# Mutating an antibody Fv against 8-oxo-dGTP diphosphatase

A tryptophan on a β-strand marks this site on 8-oxo-dGTP diphosphatase from Pseudomonadota, with more strand surface beside it and a helix close by. All structures and binding effects here come from computation, not from measurement.

Target sequence: MLEKPITTVVAGIVFNARGEVLLSSRPAGKAYAGYWEFAGGKVEQGETLLAALQREFHEELGIDIQHADLWQEKIHAYEHATVHLHFFVVLPTDWSGELKAREGQQWAWQSPQNYTVAPMLPANAALLAEIGEFARQQNFQAA

Starting Fv: VH: QVQLVQSGAEVKKPGSSVKVSCKASGGTSNNKAIHWVRQAPGQGLEWIGRINLSLGKANYNQKFKGRATITADKSTSTAYMELSSLRSEDTAVYYCARREFDEGTSRTYWGQGTLVTVSS VL: QIQLTQSPSSLSASVGDRVTITCSASSSENVIYWYQQKPGKAPKAWIYYDSRLQSGVPSRFSGSGSGTDYTLTISSLQPEDFATYYCQQHDDLPWTFGGGTKVEIK

In silico complex, binder last:
Amino acid sequence: MLEKPITTVVAGIVFNARGEVLLSSRPAGKAYAGYWEFAGGKVEQGETLLAALQREFHEELGIDIQHADLWQEKIHAYEHATVHLHFFVVLPTDWSGELKAREGQQWAWQSPQNYTVAPMLPANAALLAEIGEFARQQNFQAA
Amino acid sequence: QVQLVQSGAEVKKPGSSVKVSCKASGGTSNNKAIHWVRQAPGQGLEWIGRINLSLGKANYNQKFKGRATITADKSTSTAYMELSSLRSEDTAVYYCARREFDEGTSRTYWGQGTLVTVSS
Amino acid sequence: QIQLTQSPSSLSASVGDRVTITCSASSSENVIYWYQQKPGKAPKAWIYYDSRLQSGVPSRFSGSGSGTDYTLTISSLQPEDFATYYCQQHDDLPWTFGGGTKVEIK
Repeated sequence: MLEKPITTVVAGIVFNARGEVLLSSRPAGKAYAGYWEFAGGKVEQGETLLAALQREFHEELGIDIQHADLWQEKIHAYEHATVHLHFFVVLPTDWSGELKAREGQQWAWQSPQNYTVAPMLPANAALLAEIGEFARQQNFQAA
Repeated sequence: QVQLVQSGAEVKKPGSSVKVSCKASGGTSNNKAIHWVRQAPGQGLEWIGRINLSLGKANYNQKFKGRATITADKSTSTAYMELSSLRSEDTAVYYCARREFDEGTSRTYWGQGTLVTVSS
Repeated sequence: QIQLTQSPSSLSASVGDRVTITCSASSSENVIYWYQQKPGKAPKAWIYYDSRLQSGVPSRFSGSGSGTDYTLTISSLQPEDFATYYCQQHDDLPWTFGGGTKVEIK
């Protein structure tokens, strides 16, 4: 019996105290090199979603996430696999450390109301209006 | 082992409002979204909206925009759905639901349902 | 927003019969979940990711399909299987459900 494989993915919408969100670019030599996205990656066997998120952010960007809330999930069927994406919100008080581009990527803080990085992965870009609305409801300090 | 416990049945007059509660407990995932779905007698399932208990963000089915208000109390892990300007066609069982993801399994848990009867 | 059309809306079958329920989506690239609901009870999670059985679901149940067309099959109907079955698409909000298929035992 052949079942279509399921790829489980986590991504983090990380806020700083100014209400900006963290984006990173895909490094040279990867699919969609130069495209901006919310950082994350595939969940490994035996790993919880939060553990995967924590591991990916530590490995890629050098920061440590203490807590995150699942904000949205998206499931997309492709010809050869189903991808189940989990978007977490990480509030300013829920992470620590200094950002480091540990995999050759770029990173940038962006206003969820008006971002300047381009190009963005289309799936991530579709979320920006909702993230902007959510950010307006929060009590972040303006820069 | 997510448990969703809803408030009891209600009988309402047309033009009034009803507020149904859903208290969540258990589970291992970080998914705190509570969905609201209703089922009129002899009919199918209709999604009303959802809210994240931790983050407070609500999303609504456009059909209910302006009549449904979904709120949360994070300290009690309770979601609320209020439907205003009630009509007889709003008579339904109202369910809350939460999707839990654990080790490759995606499972929807349902509350026991709350019957709301709108009659004059 | 994706529309789901279930057929048939109801069926009658005898114990031991093979039963097939269909769920057709208005667009391609779907992921379908299935629920079982008995009268007076909340829906129960039954099948996820098109074909994966929830824990405790008997192996006589199977799910299959791709693109726009999905099925739930009961290989040998048992008395406890009479219920209404709903499909749900999950790719985006809003959640959308099929109209249901009521399975009655002759």

Numbering is sequential along each chain. The heavy chain meets that tryptophan, target W71, and hydrogen-bonds to the nearby backbone, while the light chain covers target I6 and I75. Each candidate is made from and compared with the incumbent, the best design so far.

## Light V31G, Y33N and Y49H

Light V31G, Y33N and Y49H give a large predicted loss. In the incumbent, light V31 and Y33 rest against target I75, while light Y49 touches target I6 and hydrogen-bonds to target H84. The candidate has no reliable pose, but smaller side chains plausibly leave these isoleucines uncovered.

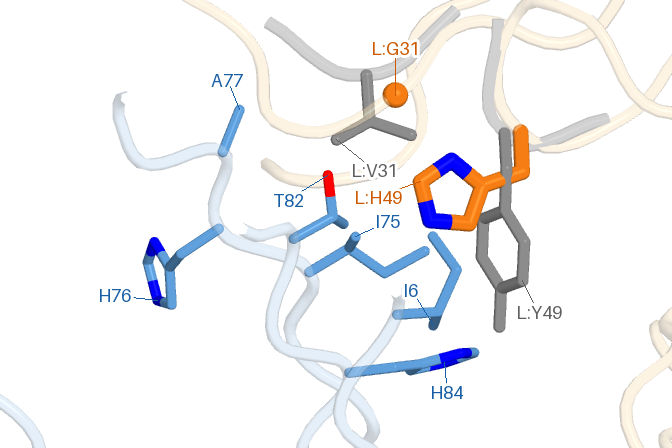
Light Y49H and V31G are overlaid on the earlier pose near target I6, I75 and H84, with old side chains gray, new ones orange and target residues blue. Each close-up shows one of several predicted models, with close polar atoms joined by dashes; only those that persist from model to model count as bonds in the text.

## Light V31E, S51G and D92I

With light V31E, S51G and D92I, the candidate ranks far lower. Its placement is uncertain. Glutamate may be unwelcome where valine meets target I75 and A77, and isoleucine cannot keep the salt bridge to target K74. The original serine only grazes target E3.

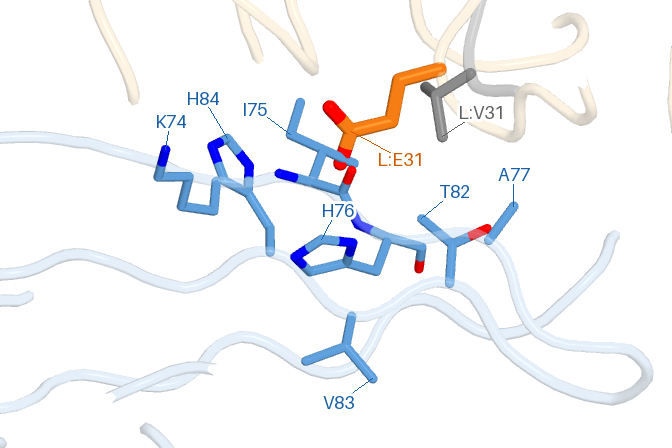
Light V31E is overlaid on the earlier pose beside target I75 and A77.

## Heavy S54E, light Y49E and D92E

Predicted binding is sharply reduced by heavy S54E with light Y49E and D92E. No dependable structure emerges. Heavy S54 normally hydrogen-bonds to target D69, which could repel a glutamate, and light Y49E removes the ring lying against target I6 and H84. Light D92E preserves the charge that pairs with target K74.

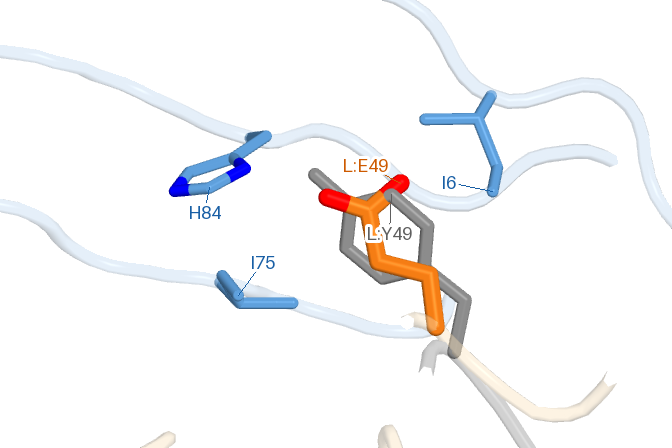
Light Y49E is shown with target I6, I75 and H84.

## Heavy N30H and N52R, light R52H

Heavy N30H and N52R with light R52H rank far worse. The original asparagines hydrogen-bond to the target backbone at A68 and L70, and light R52 forms a salt bridge with target E3. Bulkier residues may not fit so near the backbone, though the new pose is too uncertain to tell.

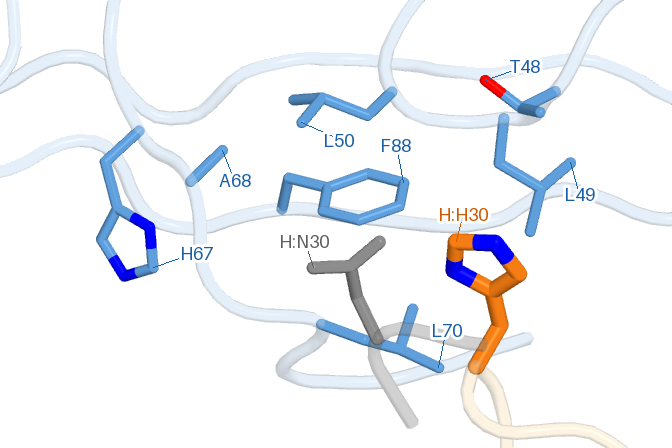
Heavy N30H appears with target A68, L70 and F88.

## Heavy G104E, light H90D

Together, heavy G104E and light H90D are predicted to be strongly deleterious. Light H90 lies against target E73 and I75, whereas aspartate only brushes the isoleucine and may be repelled by the glutamate. Heavy position 104 has no stable contact in either form. The binder shifts, and heavy S54 loses its hydrogen bond to target D69.

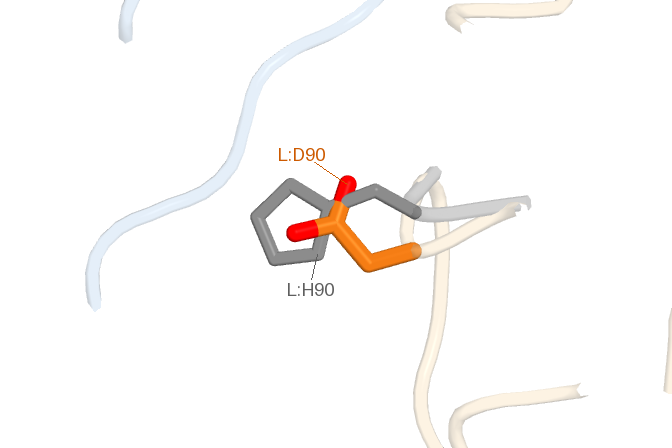
Light H90D is shown with the old binder overlaid on the new pose and no target residue near enough to draw.

## Heavy S54V, L55D and K57H

A large predicted loss follows heavy S54V, L55D and K57H. Leucine nestles against target D69, W71, V89 and F134. In the shifted pose, aspartate hydrogen-bonds to target W71 and still touches F134, while valine meets target W71 and histidine target E133. Heavy R50 and N52 lose their bonds to the target backbone. A charge in this largely hydrophobic patch may be what displaces the loop.

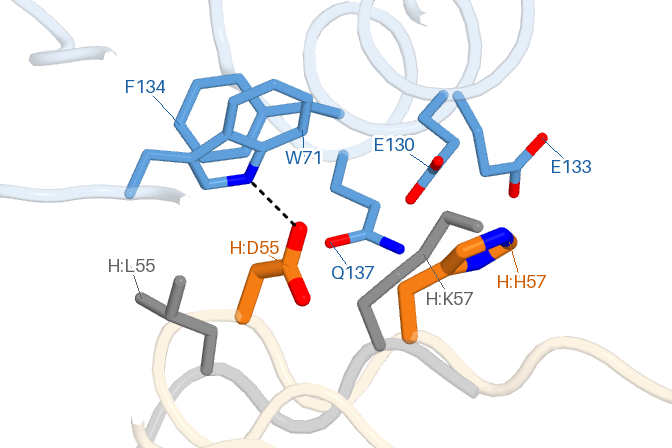
Heavy L55D and K57H appear near target W71, E133 and F134, with the old binder overlaid on the new pose.

## Heavy L55R, light D91Y

Heavy L55R with light D91Y ranks far lower. The complex cannot be modelled reliably. Arginine probably suits the leucine's hydrophobic surroundings poorly, but light D91, which touches target I75, changes too.

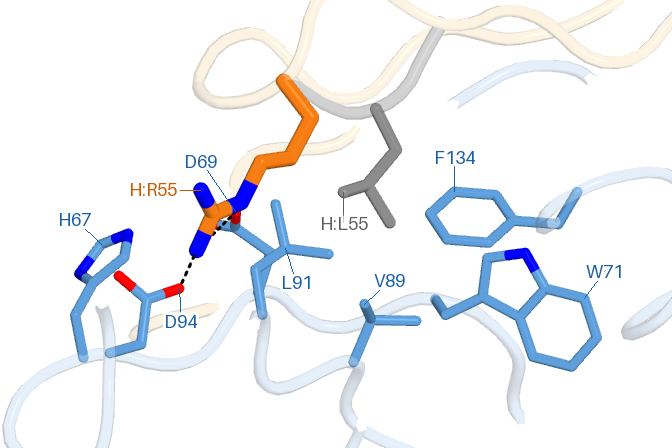
Heavy L55R is drawn among target D69, W71, V89 and F134.

## Heavy F101T, light Y49W and D91V

Combining heavy F101T with light Y49W and D91V greatly reduces predicted binding. Heavy F101 sits among target T8, L49, H84 and H86, a space threonine is probably too small to fill. The light mutations alter residues facing target I6, H84 and I75, and no trustworthy pose helps separate the effects.

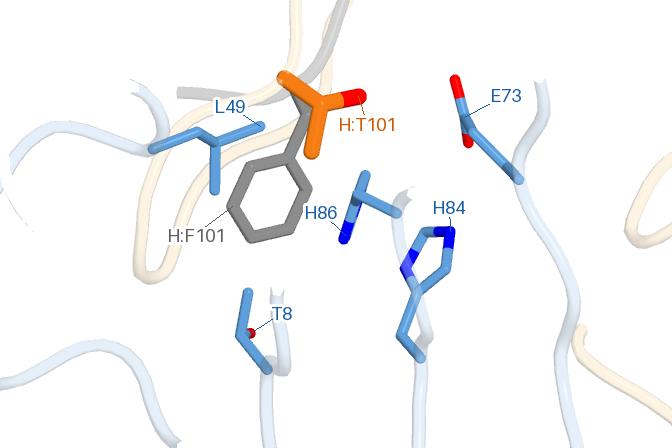
Heavy F101T is shown with target T8, L49, H84 and H86.

## Heavy S54E and L55I

The pair heavy S54E and L55I ranks far worse. Its pose is unresolved. Glutamate again risks repulsion from target D69, and isoleucine, branching nearer the backbone, may not reproduce leucine's fit against target W71, V89 and F134.

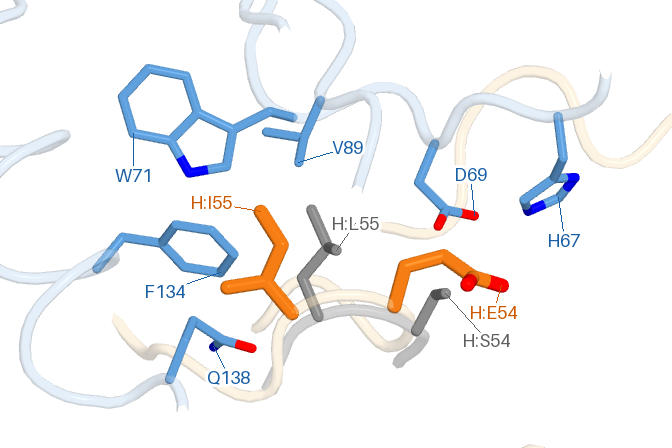
Heavy L55I and S54E are overlaid on the earlier pose near target D69, W71 and F134.

## Heavy K57R, light R52Y

Heavy K57R and light R52Y are predicted to be highly deleterious in combination. The lysine touches target F134, while light R52 pairs with target E3 and bonds to the target K4 backbone. Tyrosine cannot make that salt bridge, but without a credible pose the cause remains open.

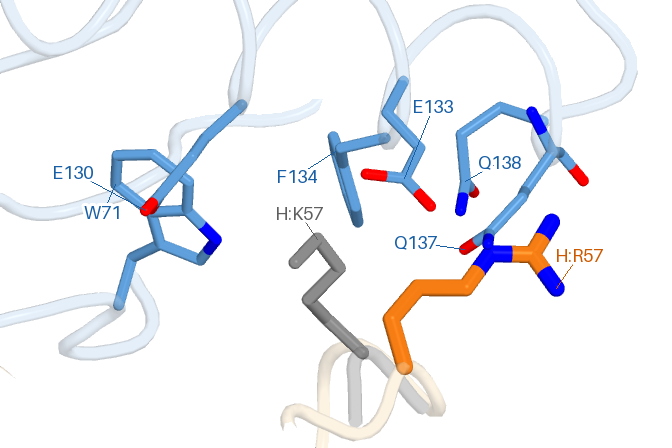
Heavy K57R is overlaid on the earlier pose beside target W71, E133 and F134.

## Heavy K57W and D102E

Heavy K57W and D102E bring a predicted gain. Where lysine meets only target F134, tryptophan spreads across target W71, E133, F134 and Q137, spanning strand and helix. Heavy E102, like the aspartate before it, has no lasting contact, so the broad indole ring is the likelier contributor, though it is not tested alone. Hydrogen bonds also appear from heavy N59 to target E130 and from light D91 to target H76. Both mutations carry forward in the new incumbent.

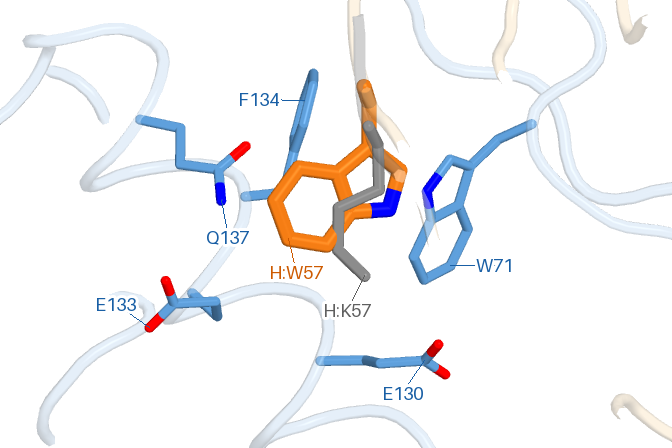
Heavy K57W is shown with target W71, E133, F134 and Q137.

## Heavy N31D, W57Y and R99S

Predicted binding is essentially unchanged by heavy N31D, W57Y and R99S. Tyrosine retains contact with target W71, F134 and Q137, suggesting that another aromatic ring can serve. Heavy position 31 trades contact with target L70 for a like charge near target D69, and serine, like arginine, only skims target E73. The incumbent stays.

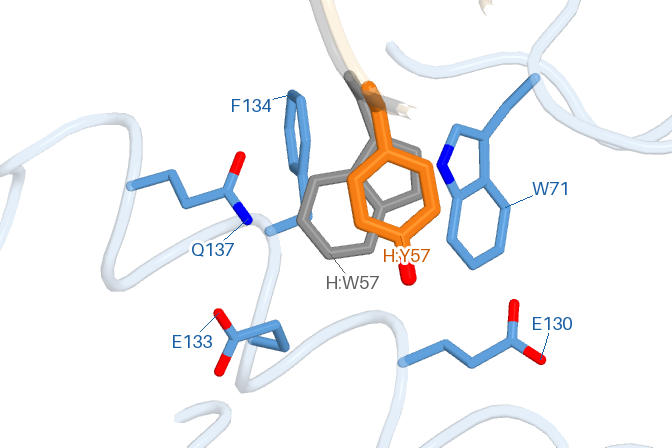
Heavy W57Y appears beside target W71, F134 and Q137.

## Heavy S54Y, light E29Y

Heavy S54Y with light E29Y is predicted to be neutral and is not kept. Heavy Y54 leans on target D69 in place of serine's hydrogen bond, so that bond appears replaceable. Light position 29 loses only a glancing contact with target A77.

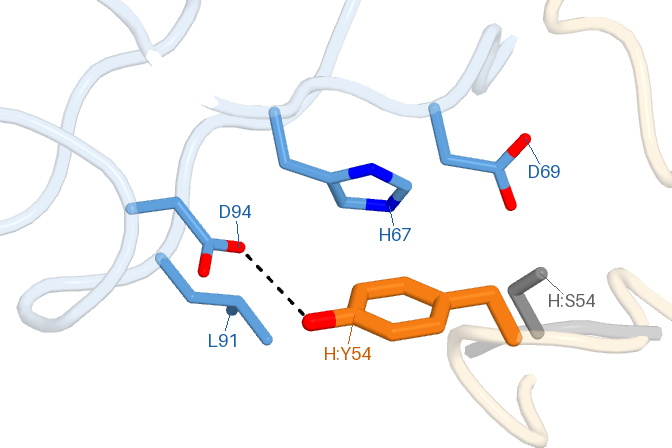
Heavy S54Y is drawn with target H67, D69 and L91.

## Light V31L, R52K and D91Y

Light V31L, R52K and D91Y rank about level with the incumbent, which remains. Leucine touches target I6 and I75 rather than I75 and A77, and tyrosine exchanges a hydrogen bond to target H76 for packing against target K74 and I75. Lysine scarcely reaches target E3, so arginine's salt bridge seems either dispensable or offset by new contacts. Tolerance of light D91Y here points toward heavy L55R in their earlier pairing, although the backgrounds differ.

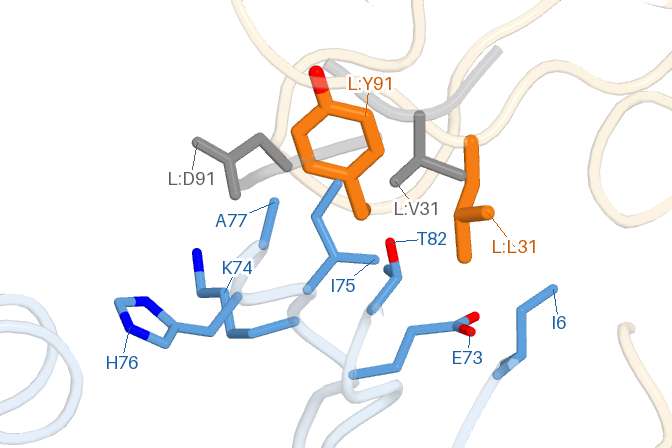
Light V31L and D91Y are shown with target I6, K74, I75 and H76.

## Heavy N30D and S106V

Heavy N30D and S106V yield no clear predicted gain or loss. In this incumbent heavy N30 only brushes target L50, L70 and F88. Aspartate bonds to the target L50 backbone and rests on target F88, perhaps balancing the lost bond between light D91 and target H76. Heavy position 106 stays at the fringe of target H84. Neither mutation is retained.

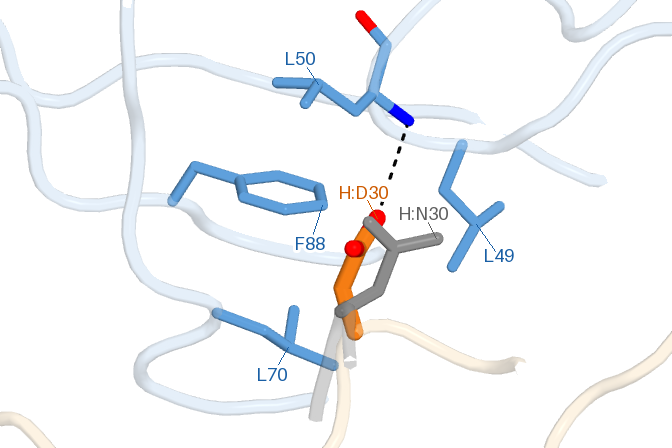
Heavy N30D appears with target L50, L70 and F88.

## Heavy A33F and E103Y, light N30S

With heavy A33F and E103Y plus light N30S, predicted binding is improved. Both heavy positions previously lack stable contacts. Now phenylalanine meets target W71, and tyrosine lies along the target loop at G46, E47 and T48. Heavy E102 also engages target T48 and L49, and heavy R99 forms a salt bridge with target E73. Light N30S gives up a faint contact with target A77. The added surface plausibly outweighs lost light-chain packing and the lost bond from heavy R50 to the target W71 backbone. This candidate becomes the incumbent.

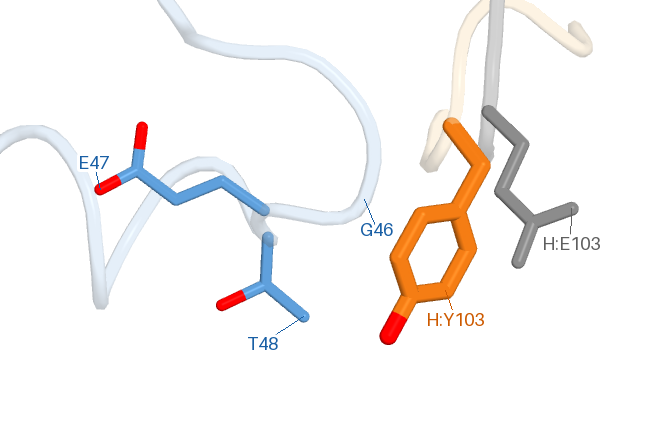
Heavy E103Y is shown beside target G46, E47 and T48.

## Heavy N30V and W57V, light D91R

Heavy N30V and W57V with light D91R rank far lower. Heavy V30 touches target L50 and F88 but loses the backbone bonds to target A68 and L70. Heavy V57 keeps only target F134 from tryptophan's broad footprint, while light position 91 still meets target I75. Either heavy mutation could account for the drop.

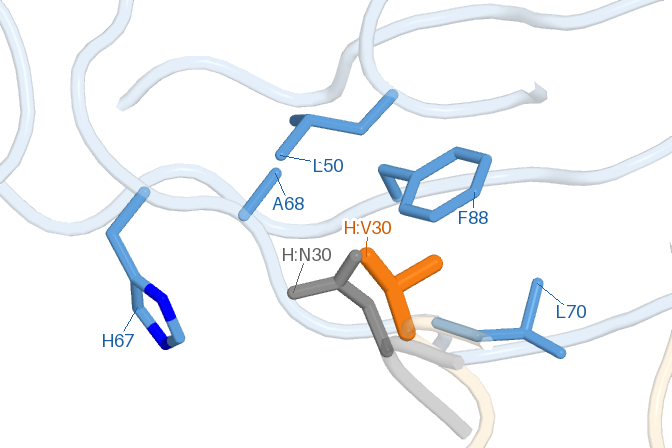
Heavy N30V is drawn with target L50, A68, L70 and F88.

## The final design

The best design carries heavy A33F, K57W, D102E and E103Y with light N30S. It ranks far better than the start, and its interface is predicted with confidence.

Final Fv: VH: QVQLVQSGAEVKKPGSSVKVSCKASGGTSNNKFIHWVRQAPGQGLEWIGRINLSLGWANYNQKFKGRATITADKSTSTAYMELSSLRSEDTAVYYCARREFEYGTSRTYWGQGTLVTVSS VL: QIQLTQSPSSLSASVGDRVTITCSASSSESVIYWYQQKPGKAPKAWIYYDSRLQSGVPSRFSGSGSGTDYTLTISSLQPEDFATYYCQQHDDLPWTFGGGTKVEIK

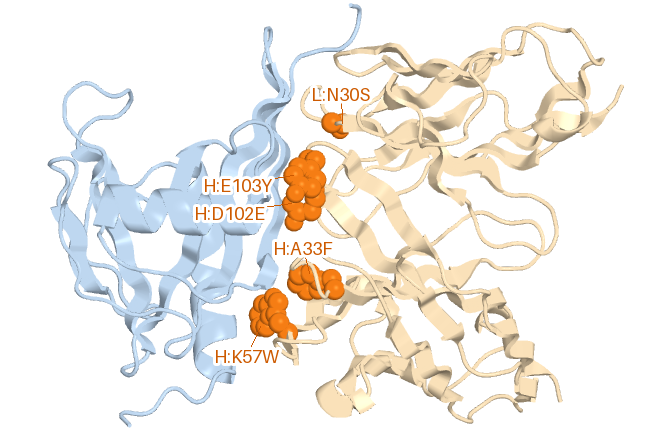
The final complex shows the target in pale blue, the binder in pale orange and the mutated side chains as orange spheres.

## What this target wants

The predictions favor aromatic and hydrophobic cover around target W71 and F134: leucine at heavy 55, tryptophan or tyrosine at heavy 57, and phenylalanine at heavy 33. They also favor heavy F101 against target T8, L49 and H86, with heavy E102 and Y103 extending onto the adjacent loop. Small polar side chains at heavy 30 and 52 suit the target backbone. On the light chain, tyrosine at 49 and valine or leucine at 31 cover target I6 and I75, while heavy R99 and light D92 complement target E73 and K74.

The models disfavor designs with charge at heavy 55, glutamate at heavy 54, acids at light 31, 49 or 90, or small residues replacing the rings at heavy 57 and 101. Because every candidate combines mutations, these preferences for individual positions remain inferences.